Substitutions in a minibinder against a putative pre-16S rRNA nuclease

The target is a putative pre-16S rRNA nuclease from Alphaproteobacteria.

Target sequence: MHIRNINEINNLIGRGQRVLGLDLGTKTIGLALSDVERIVATPYKSLSRKKFSLNAKELKVITKSENVGALIIGLPMNMDGSFGPAAQSIKDYSKKLAHEDFALISLWDERLSTVAVEKIMIQADLSRKRRSQIVDKLAATFILQGALDLMSTNNI

Starting binder sequence: NYILELTEIKQQIDAVEESDAYSDKERKEELKRLYKEYNHYAEKQADIQVGRLGKIVKKYYGR

Folding the sequences together gives this model.
Amino acid sequence: MHIRNINEINNLIGRGQRVLGLDLGTKTIGLALSDVERIVATPYKSLSRKKFSLNAKELKVITKSENVGALIIGLPMNMDGSFGPAAQSIKDYSKKLAHEDFALISLWDERLSTVAVEKIMIQADLSRKRRSQIVDKLAATFILQGALDLMSTNNI
Amino acid sequence: NYILELTEIKQQIDAVEESDAYSDKERKEELKRLYKEYNHYAEKQADIQVGRLGKIVKKYYGR
């Protein structure tokens, strides 16, 4: 019931289980979902932030319905690797999720996600309205795809 | 891609963080050096992801 190293995830979850990426914002939780082969991340849903127990229930339902074995949570460390208040809060939240014991939990460096999401939206030529609807899900997608790329490089 | 470089540097970062061989000052200086190198490759890897994801998002969510 502890946070796992990302390198452990493929060996600990079942064949065909998916992975869910999380961007924990102040108002919303952005979600991305992997395919069954754990190669490609796509935008999935955005949840409203509520008290922990309610959001944990929502995530548990999603893990059951989508056959998710692990959650990859973005960690907004400072560029020097130190933890500010936001990163510490997310680490504490992630430990609480790990104690709920419905999926494995791993953290992924999200320090570059804001710039990357802006570049993605420009490259995709999204309207202002479409950008606002997808931005939280895109952050989660960027986080998850980075983790999936590392996991697939470590083929076991 | 730069996944192998990032993995190797992260392993060094973890080793420095976990080691008893460093004073607080030595640890801080070594981590500063390692994160500078890590961030160099992380930015390059992020650009690869942007290119890949931008094409996918444009196909399914673009105008």
């Amino acid at each position: 019931m502890h946070i796992r190293n990302i390198n452990e995830i493929n060996n600990l979850i079942g064949r065909g289980q998916r992975v869910l990426g999380l961007d924990l914002g102040t108002k919303t939780i952005g979600l991305a979902l992997s395919d069954v082969e754990r190669i490609v991340a796509t935008p999935y849903k955005s949840l409203s932030r509520k008290k922990f127990s309610l959001n944990a229930k929502e995530l548990k339902v999603i893990t059951k319905s989508e056959n998710v074995g692990a959650l990859i949570i973005g960690l907004p460390m400072n560029m020097d690797g130190s933890f500010g208040p936001a990163a510490q809060s997310i680490k504490d939240y992630s430990k609480k999720l790990a104690h709920e014991d419905f999926a494995l939990i791993s953290l992924w460096d999200e320090r570059l996600s804001t710039v990357a999401v802006e570049k993605i939206m420009i490259q995709a030529d999204l309207s202002r309205k479409r950008r606002s609807q997808i931005v939280d899900k895109l952050a989660a997608t960027f986080i998850l795809q980075g983790a999936l790329d590392l996991m697939s490089t470590n083929n076991i | 891609n730069y996944i192998l470089e990032l993995t190797e540097i992260k392993q060094q970062i973890d080793a420095v963080e976990e080691s008893d061989a460093y004073s607080d000052k030595e640890r801080k200086e070594e981590l500063k050096r390692l994160y500078k190198e890590y961030n160099h490759y992380a930015e390059k890897q992020a650009d690869i992801q942007v290119g890949r994801l931008g094409k996918i998002v444009k196909k399914y969510y673009g105008r």

Every structure and outcome here is a computed prediction, unconfirmed by experiment.

1. What do p.Arg52Tyr and p.Tyr61Glu, both in the binder's second helix, do to the starting design? Predicted affinity is far lower, so the starting design remains the incumbent. Arg52 forms a salt bridge with target Asp149, and Tyr61 rests against target Pro43 and Ile134. The mutant cannot be placed reliably, perhaps because it removes a charge pair and brings an acid to a nonpolar patch.

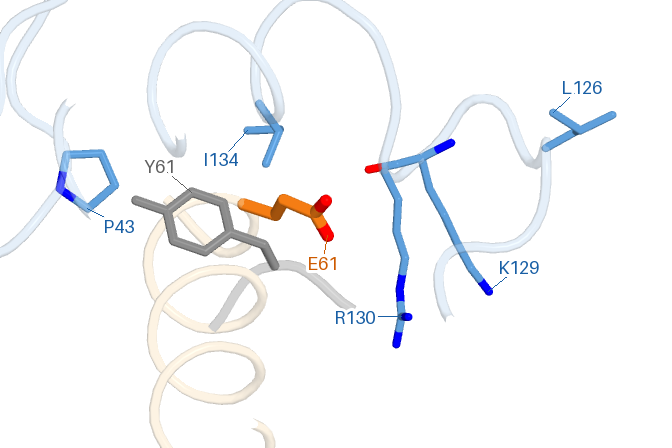
The p.Tyr61Glu site, with the old side chain in gray, the new one in orange, and target Pro43, Leu126, Lys129, Arg130 and Ile134 in blue. These views use one predicted model apiece and draw its polar contacts as dashes; a bond that most other predictions lack is treated as absent in the text.

2. How do p.Glu43Arg and p.Lys58Val, in the same helix, compare with the incumbent? Predicted affinity is essentially unchanged, and neither is kept. Arg43 touches target Leu112 as glutamate does, and Val58 takes over the lysine's contact with target Ala124, suggesting that neither contact needs a particular charge. Elsewhere, binder Tyr38 gains contact with target Arg111, while binder Arg63 loses its hydrogen bond to the backbone of target Asp125.

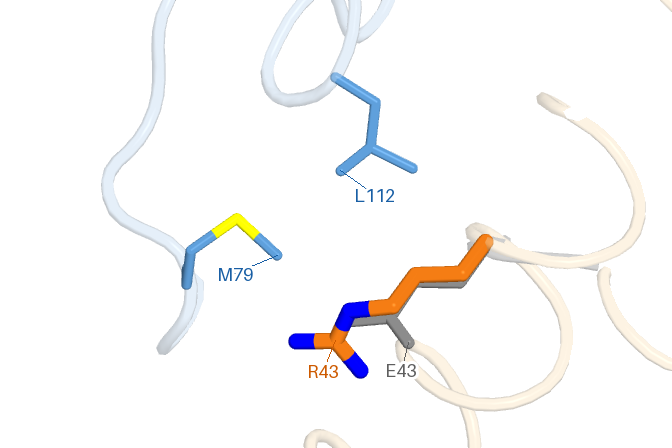
The p.Glu43Arg site with target Met79 and Leu112.

3. What follows from p.Gln49Ala with p.Gly51Ser in the second helix? The mutant is predicted to bind much more weakly and is dropped. In the incumbent, Gln49 lies against target Phe142 and hydrogen-bonds to its backbone, while the Gly51 backbone bonds to target Gln123. Alanine cannot make the glutamine's side-chain bond, and serine may crowd a close approach, but the mutant's position is too uncertain to tell.

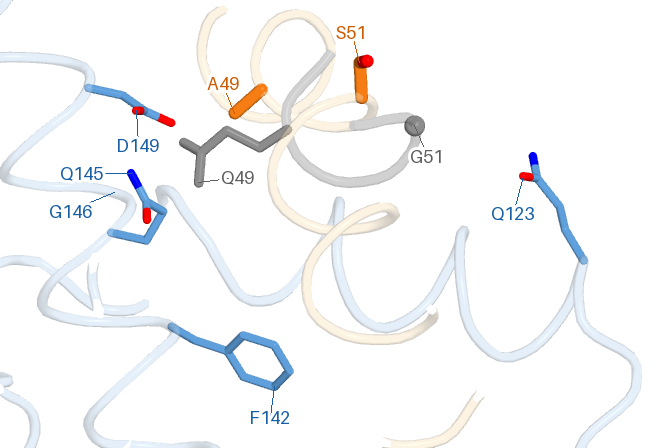
Substitutions p.Gln49Ala and p.Gly51Ser with target Gln123, Phe142, Gln145, Gly146 and Asp149.

4. How does the binder fare with p.Arg52His and p.Lys58Trp? Predicted affinity decreases sharply, and the incumbent stays. No dependable complex emerges. Histidine is shorter than arginine and mostly neutral, so it probably cannot replace the salt bridge to target Asp149. The bulk of tryptophan, where Lys58 meets target Ala124, may also contribute.

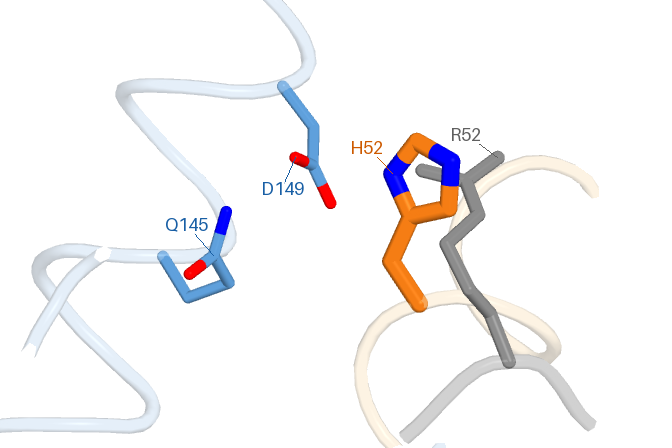
The p.Arg52His site with target Gln145 and Asp149.

5. What is the effect of p.Tyr38Phe and p.Asn39Ala, earlier in the second helix? The pair is expected to reduce affinity greatly and is discarded. Tyr38 only grazes target Asp109 and Arg111, whereas Asn39 sits against target Met79 and hydrogen-bonds to its backbone and to target Arg111. Losing that amide seems the likelier cause, although the mutant offers no trustworthy arrangement to inspect.

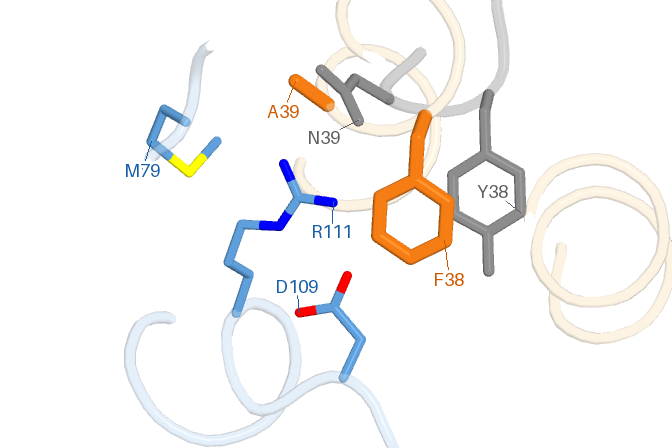
Substitutions p.Tyr38Phe and p.Asn39Ala with target Met79, Asp109 and Arg111.

6. What happens when the second helix takes p.Val50Arg and p.Gly51Leu? This mutant is expected to be a much weaker binder and is set aside. Arg50 retains the valine's contacts with target Ala116, Lys119 and Ile120, but Leu51 loses the backbone bond to target Gln123. The salt bridge from binder Asp47 to target Lys119 disappears, and binder Ala46 and Val57 part from target Phe142 and Ala124, respectively. The larger side chains may wedge the helix away.

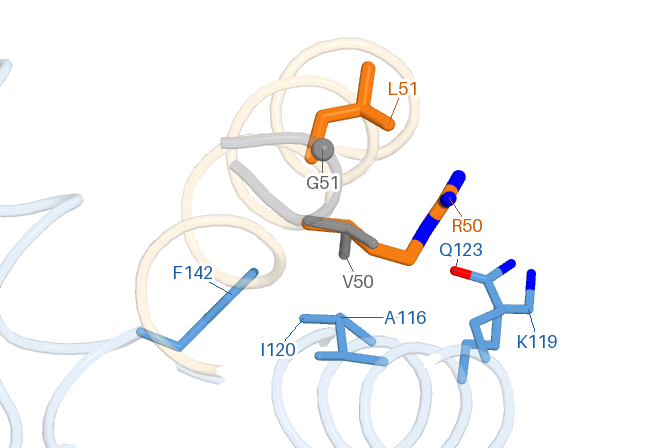
Substitutions p.Val50Arg and p.Gly51Leu with target Ala116, Lys119, Ile120, Gln123 and Phe142.

7. Where do p.Tyr35Trp and p.Leu53Ile, far apart on the second helix, leave the design? It is predicted to bind more tightly and becomes the incumbent. Trp35 keeps the tyrosine's contacts with target Asp80, Gly81 and Arg111 and adds a hydrogen bond to the Asp80 backbone, presumably through its ring NH. Ile53, like leucine, meets target Ile120, Thr141, Phe142 and Gln145. Binder Tyr61 loses target Pro43, and binder Arg63 its bond to the target Asp125 backbone. The new bond could explain the gain, but neither substitution is tested alone.

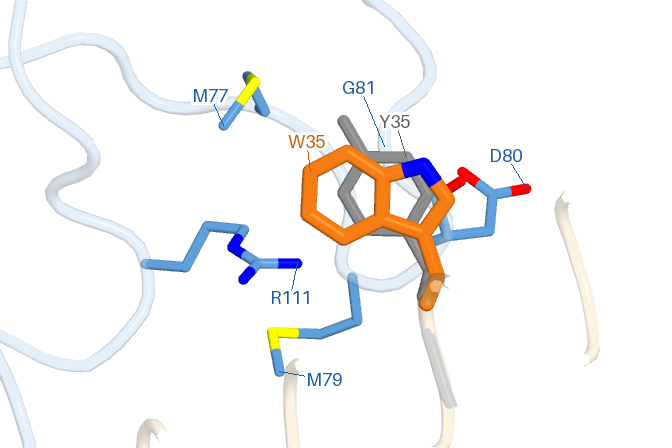
The p.Tyr35Trp site with target Met77, Met79, Asp80, Gly81 and Arg111.

8. How does this incumbent respond to p.Asp47Lys in the second helix and p.Arg63Tyr at the C-terminus? Predicted affinity is much lower, so neither is retained. Asp47 forms a salt bridge with target Lys119, and Arg63 now forms one with target Asp125. The mutant finds no reliable placement, plausibly because both pairings are removed and Lys47 would face another positive charge.

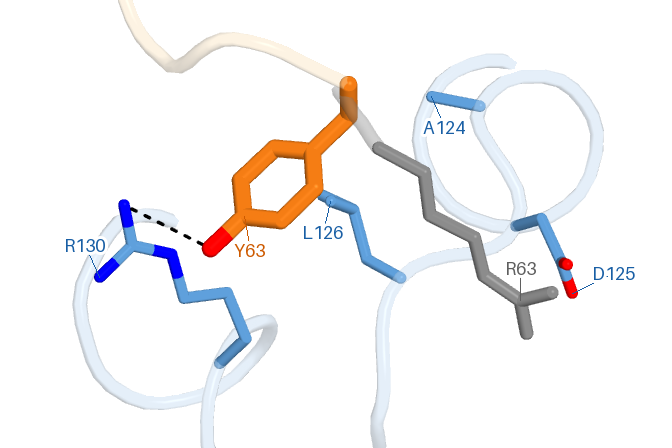
The p.Arg63Tyr site with target Ala124, Asp125, Leu126 and Arg130.

9. What comes of combining p.Asn39Val and p.Ile53Tyr? The mutant is predicted to bind far more weakly, and the incumbent stands. The binder sits differently: Val39 touches target Ile134 instead of bonding to Met79 and Arg111, and Tyr53 has no lasting partner. Valine lacks a polar group, and tyrosine may be too large for the site by target Ile120 and Phe142, so either could cause the shift.

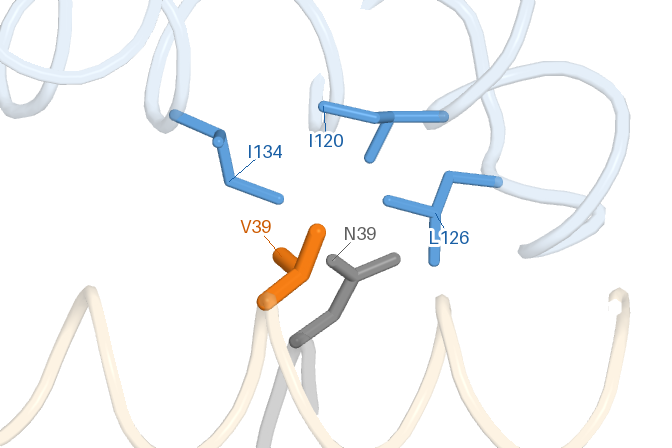
The p.Asn39Val site, with the old binder overlaid on the new pose, beside target Ile120, Leu126 and Ile134.

10. What results from p.Trp35His with p.Ile53Leu? Predicted affinity decreases, and the pair is rejected. His35 still touches target Asp80 and Gly81, but hydrogen-bonds to target Arg111 instead of the Asp80 backbone. Leu53 loses target Gln145 and binder Val57 loses target Ile134, while binder Leu4 and Tyr38 gain target Thr153 and Arg111, respectively. The smaller ring may cover this target loop less well.

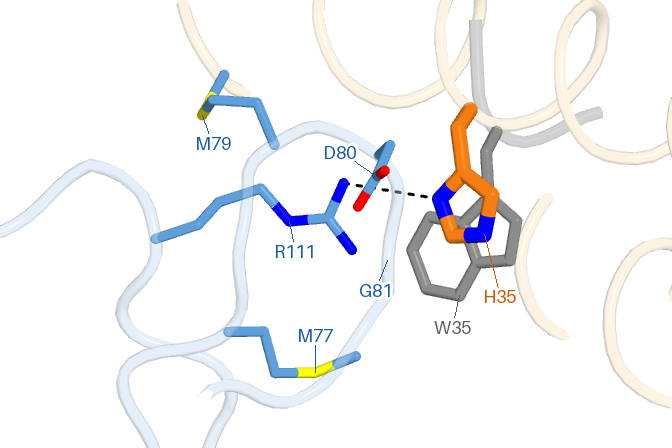
The p.Trp35His site with target Met77, Met79, Asp80, Gly81 and Arg111.

11. And if p.Ile53Leu comes with its neighbor p.Gly54Ala? Predicted affinity is about the same, leaving the incumbent in place. Leu53 keeps all the isoleucine's partners, and Ala54 settles against target Ile120 and Gln123, which glycine scarcely reaches. Leucine thus appears acceptable here, which points toward histidine as the likelier liability in the previous mutant.

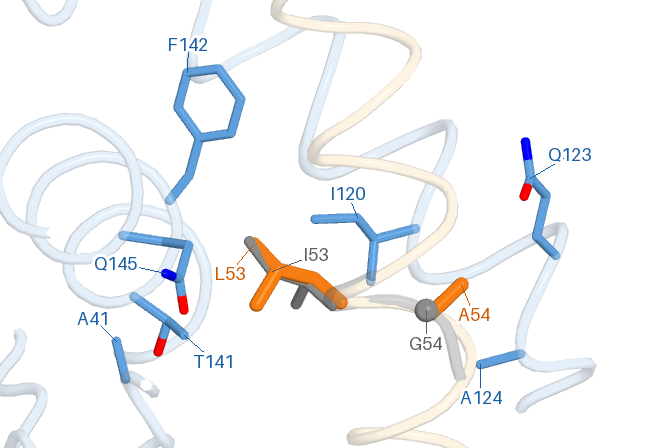
Substitutions p.Ile53Leu and p.Gly54Ala with target Ala41, Ile120, Gln123, Ala124, Thr141, Phe142 and Gln145.

12. How do p.Ala46Phe and p.Asp47Leu, midway along the second helix, affect binding? They are expected to reduce affinity severely and are dropped. Phe46 extends the alanine's contacts with target Leu112 and Phe142 to Val115, Ala116 and Lys119, and binder Arg52 gains target Gln145. However, Leu47 gives up the salt bridge to Lys119, binder Trp35 loses its hydrogen bond, and binder Glu43 and Val50 leave target Leu112 and Ile120, respectively. The added bulk seems to come at the expense of the surrounding fit.

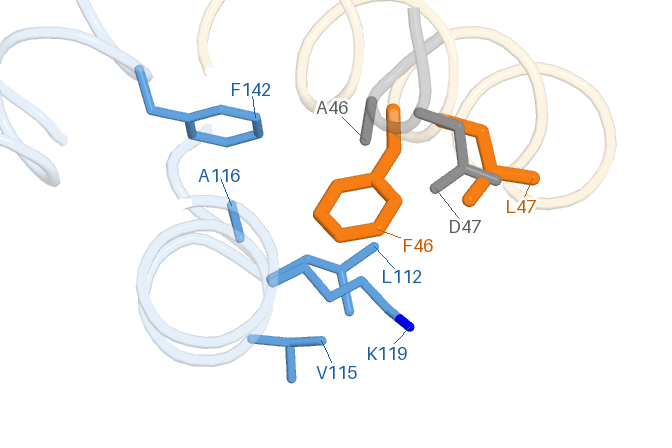
Substitutions p.Ala46Phe and p.Asp47Leu with target Leu112, Val115, Ala116, Lys119 and Phe142.

13. What about p.Thr7Ile in the first helix together with p.Arg52Met? This is expected to be a far weaker binder and is not kept. Its placement is unresolved. Thr7 only brushes target Leu150, whereas Arg52 pairs with target Asp149, which uncharged methionine cannot do. Every replacement of Arg52 so far accompanies a large loss, suggesting that its charge matters, though each comes with a second substitution.

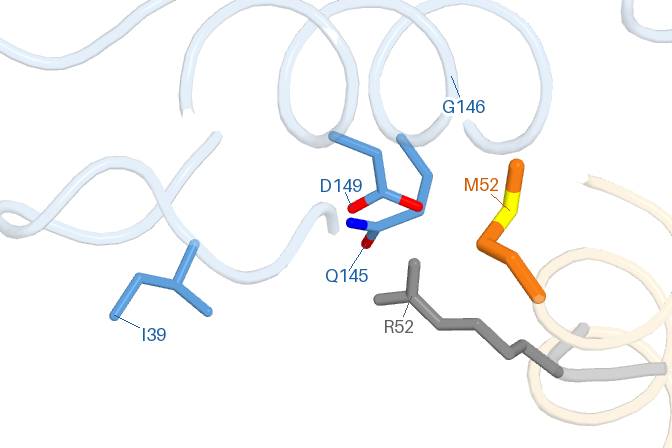
The p.Arg52Met site with target Ile39, Gln145, Gly146 and Asp149.

14. What do p.Ile3Tyr in the first helix and p.Gly62Leu in the tail bring? Predicted affinity is far lower, and the incumbent holds. Ile3 touches target Asp149, Leu150 and Thr153; Tyr3 exchanges Thr153 for target Trp108 and Gly146, bonding to the latter's backbone. Binder Arg52 also gains target Gln145. Gly62 skims target Ala124 and Leu126, while Leu62 makes no stable contact. These contacts do not explain so large a loss.

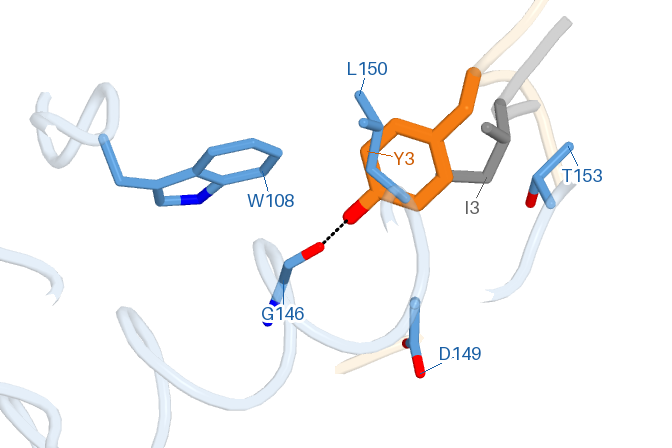
The p.Ile3Tyr site with target Trp108, Gly146, Asp149, Leu150 and Thr153.

15. How does p.Tyr38Phe fare alongside p.Arg63Gln? Predicted affinity holds roughly level, and neither is adopted. Phe38, like tyrosine, stays at the fringe of target Asp109 and Arg111. Gln63 loses the salt bridge to target Asp125, while binder Gln49 gains contact with target Gln145. That bridge and the Tyr38 hydroxyl both appear dispensable, which casts suspicion on p.Asn39Ala in mutant 5 and p.Asp47Lys in mutant 8.

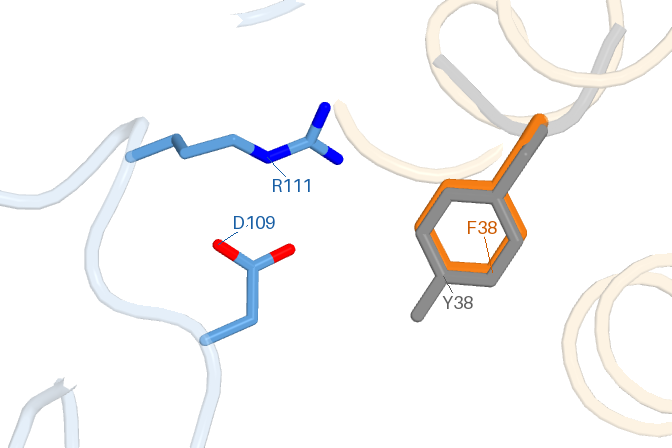
The p.Tyr38Phe site with target Asp109 and Arg111.

16. What is the outcome of p.Gln49Leu and p.Val57Phe in the second helix? The mutant is predicted to bind much more weakly and is discarded. Leucine cannot reproduce the glutamine's hydrogen bond to the backbone of target Phe142, and phenylalanine may overfill the valine's niche among target Ile120, Ala124, Leu126 and Ile134. Without a well-defined complex, both explanations remain tentative.

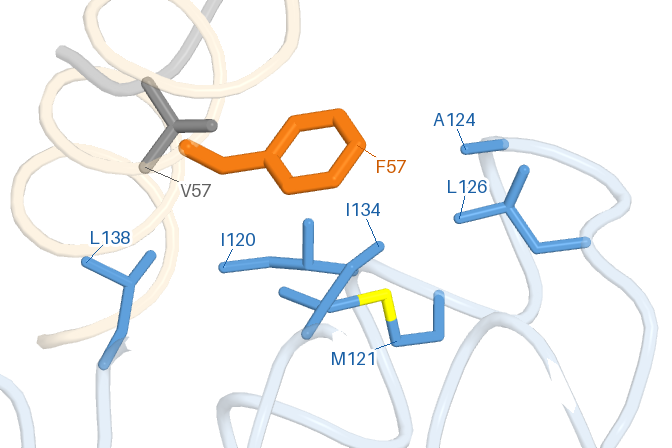
The p.Val57Phe site with target Ile120, Met121, Ala124, Leu126, Ile134 and Leu138.

17. What happens when p.Glu43Arg is paired with p.Ile56Met, further along the same helix? Predicted affinity increases, and this mutant becomes the incumbent. Arg43 preserves the contact with target Leu112. Ile56 hardly reaches target Val40, Ala41 and Thr42, whereas the longer, flexible Met56 lies against the target strand at Thr42 and Pro43, and binder Tyr61 regains Pro43. Since mutant 2 carries Arg43 without a gain, methionine is the likelier contributor, though it is not isolated.

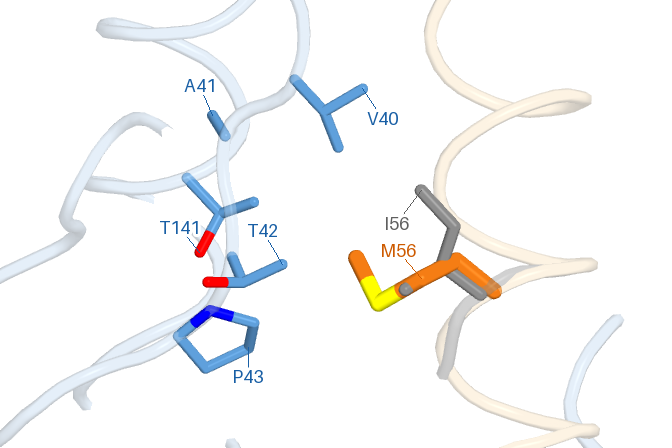
The p.Ile56Met site with target Val40, Ala41, Thr42, Pro43 and Thr141.

The best design overall is mutant 17, which carries p.Tyr35Trp, p.Glu43Arg, p.Leu53Ile and p.Ile56Met and is predicted to bind far more tightly than the starting design.

Final binder sequence: NYILELTEIKQQIDAVEESDAYSDKERKEELKRLWKEYNHYARKQADIQVGRIGKMVKKYYGR

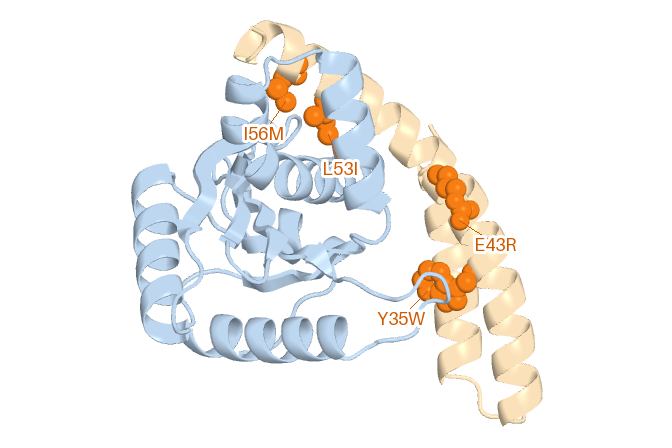
The whole final complex, with the target in pale blue, the binder in pale orange, and side chains that differ from the start as orange spheres.

Against this target, the predictions favor a binder whose second helix carries most of the interface, with well-placed polar groups among closely fitted nonpolar ones. Because the substitutions come in pairs, preferences at single positions are inferences. The polar residues to preserve are Asn39 for target Met79 and Arg111, Asp47 for target Lys119, Gln49 for the backbone of target Phe142, and Arg52 for target Asp149.

Around them, the predictions favor tryptophan at binder position 35 to cover and bond to the target's Asp80 loop, isoleucine or leucine at 53, and methionine at 56 to reach target Thr42 and Pro43. They also favor keeping the binder's compact Ala46, Val50, Gly51 and Val57, along with Ile3 and Tyr61, while positions 38, 43, 54, 58 and 63 appear to allow some variation. They disfavor removing or reversing the central charges, replacing the hydrogen-bonding amides with nonpolar groups, and putting bulky side chains where the helix already lies close to the target, even when that adds contacts.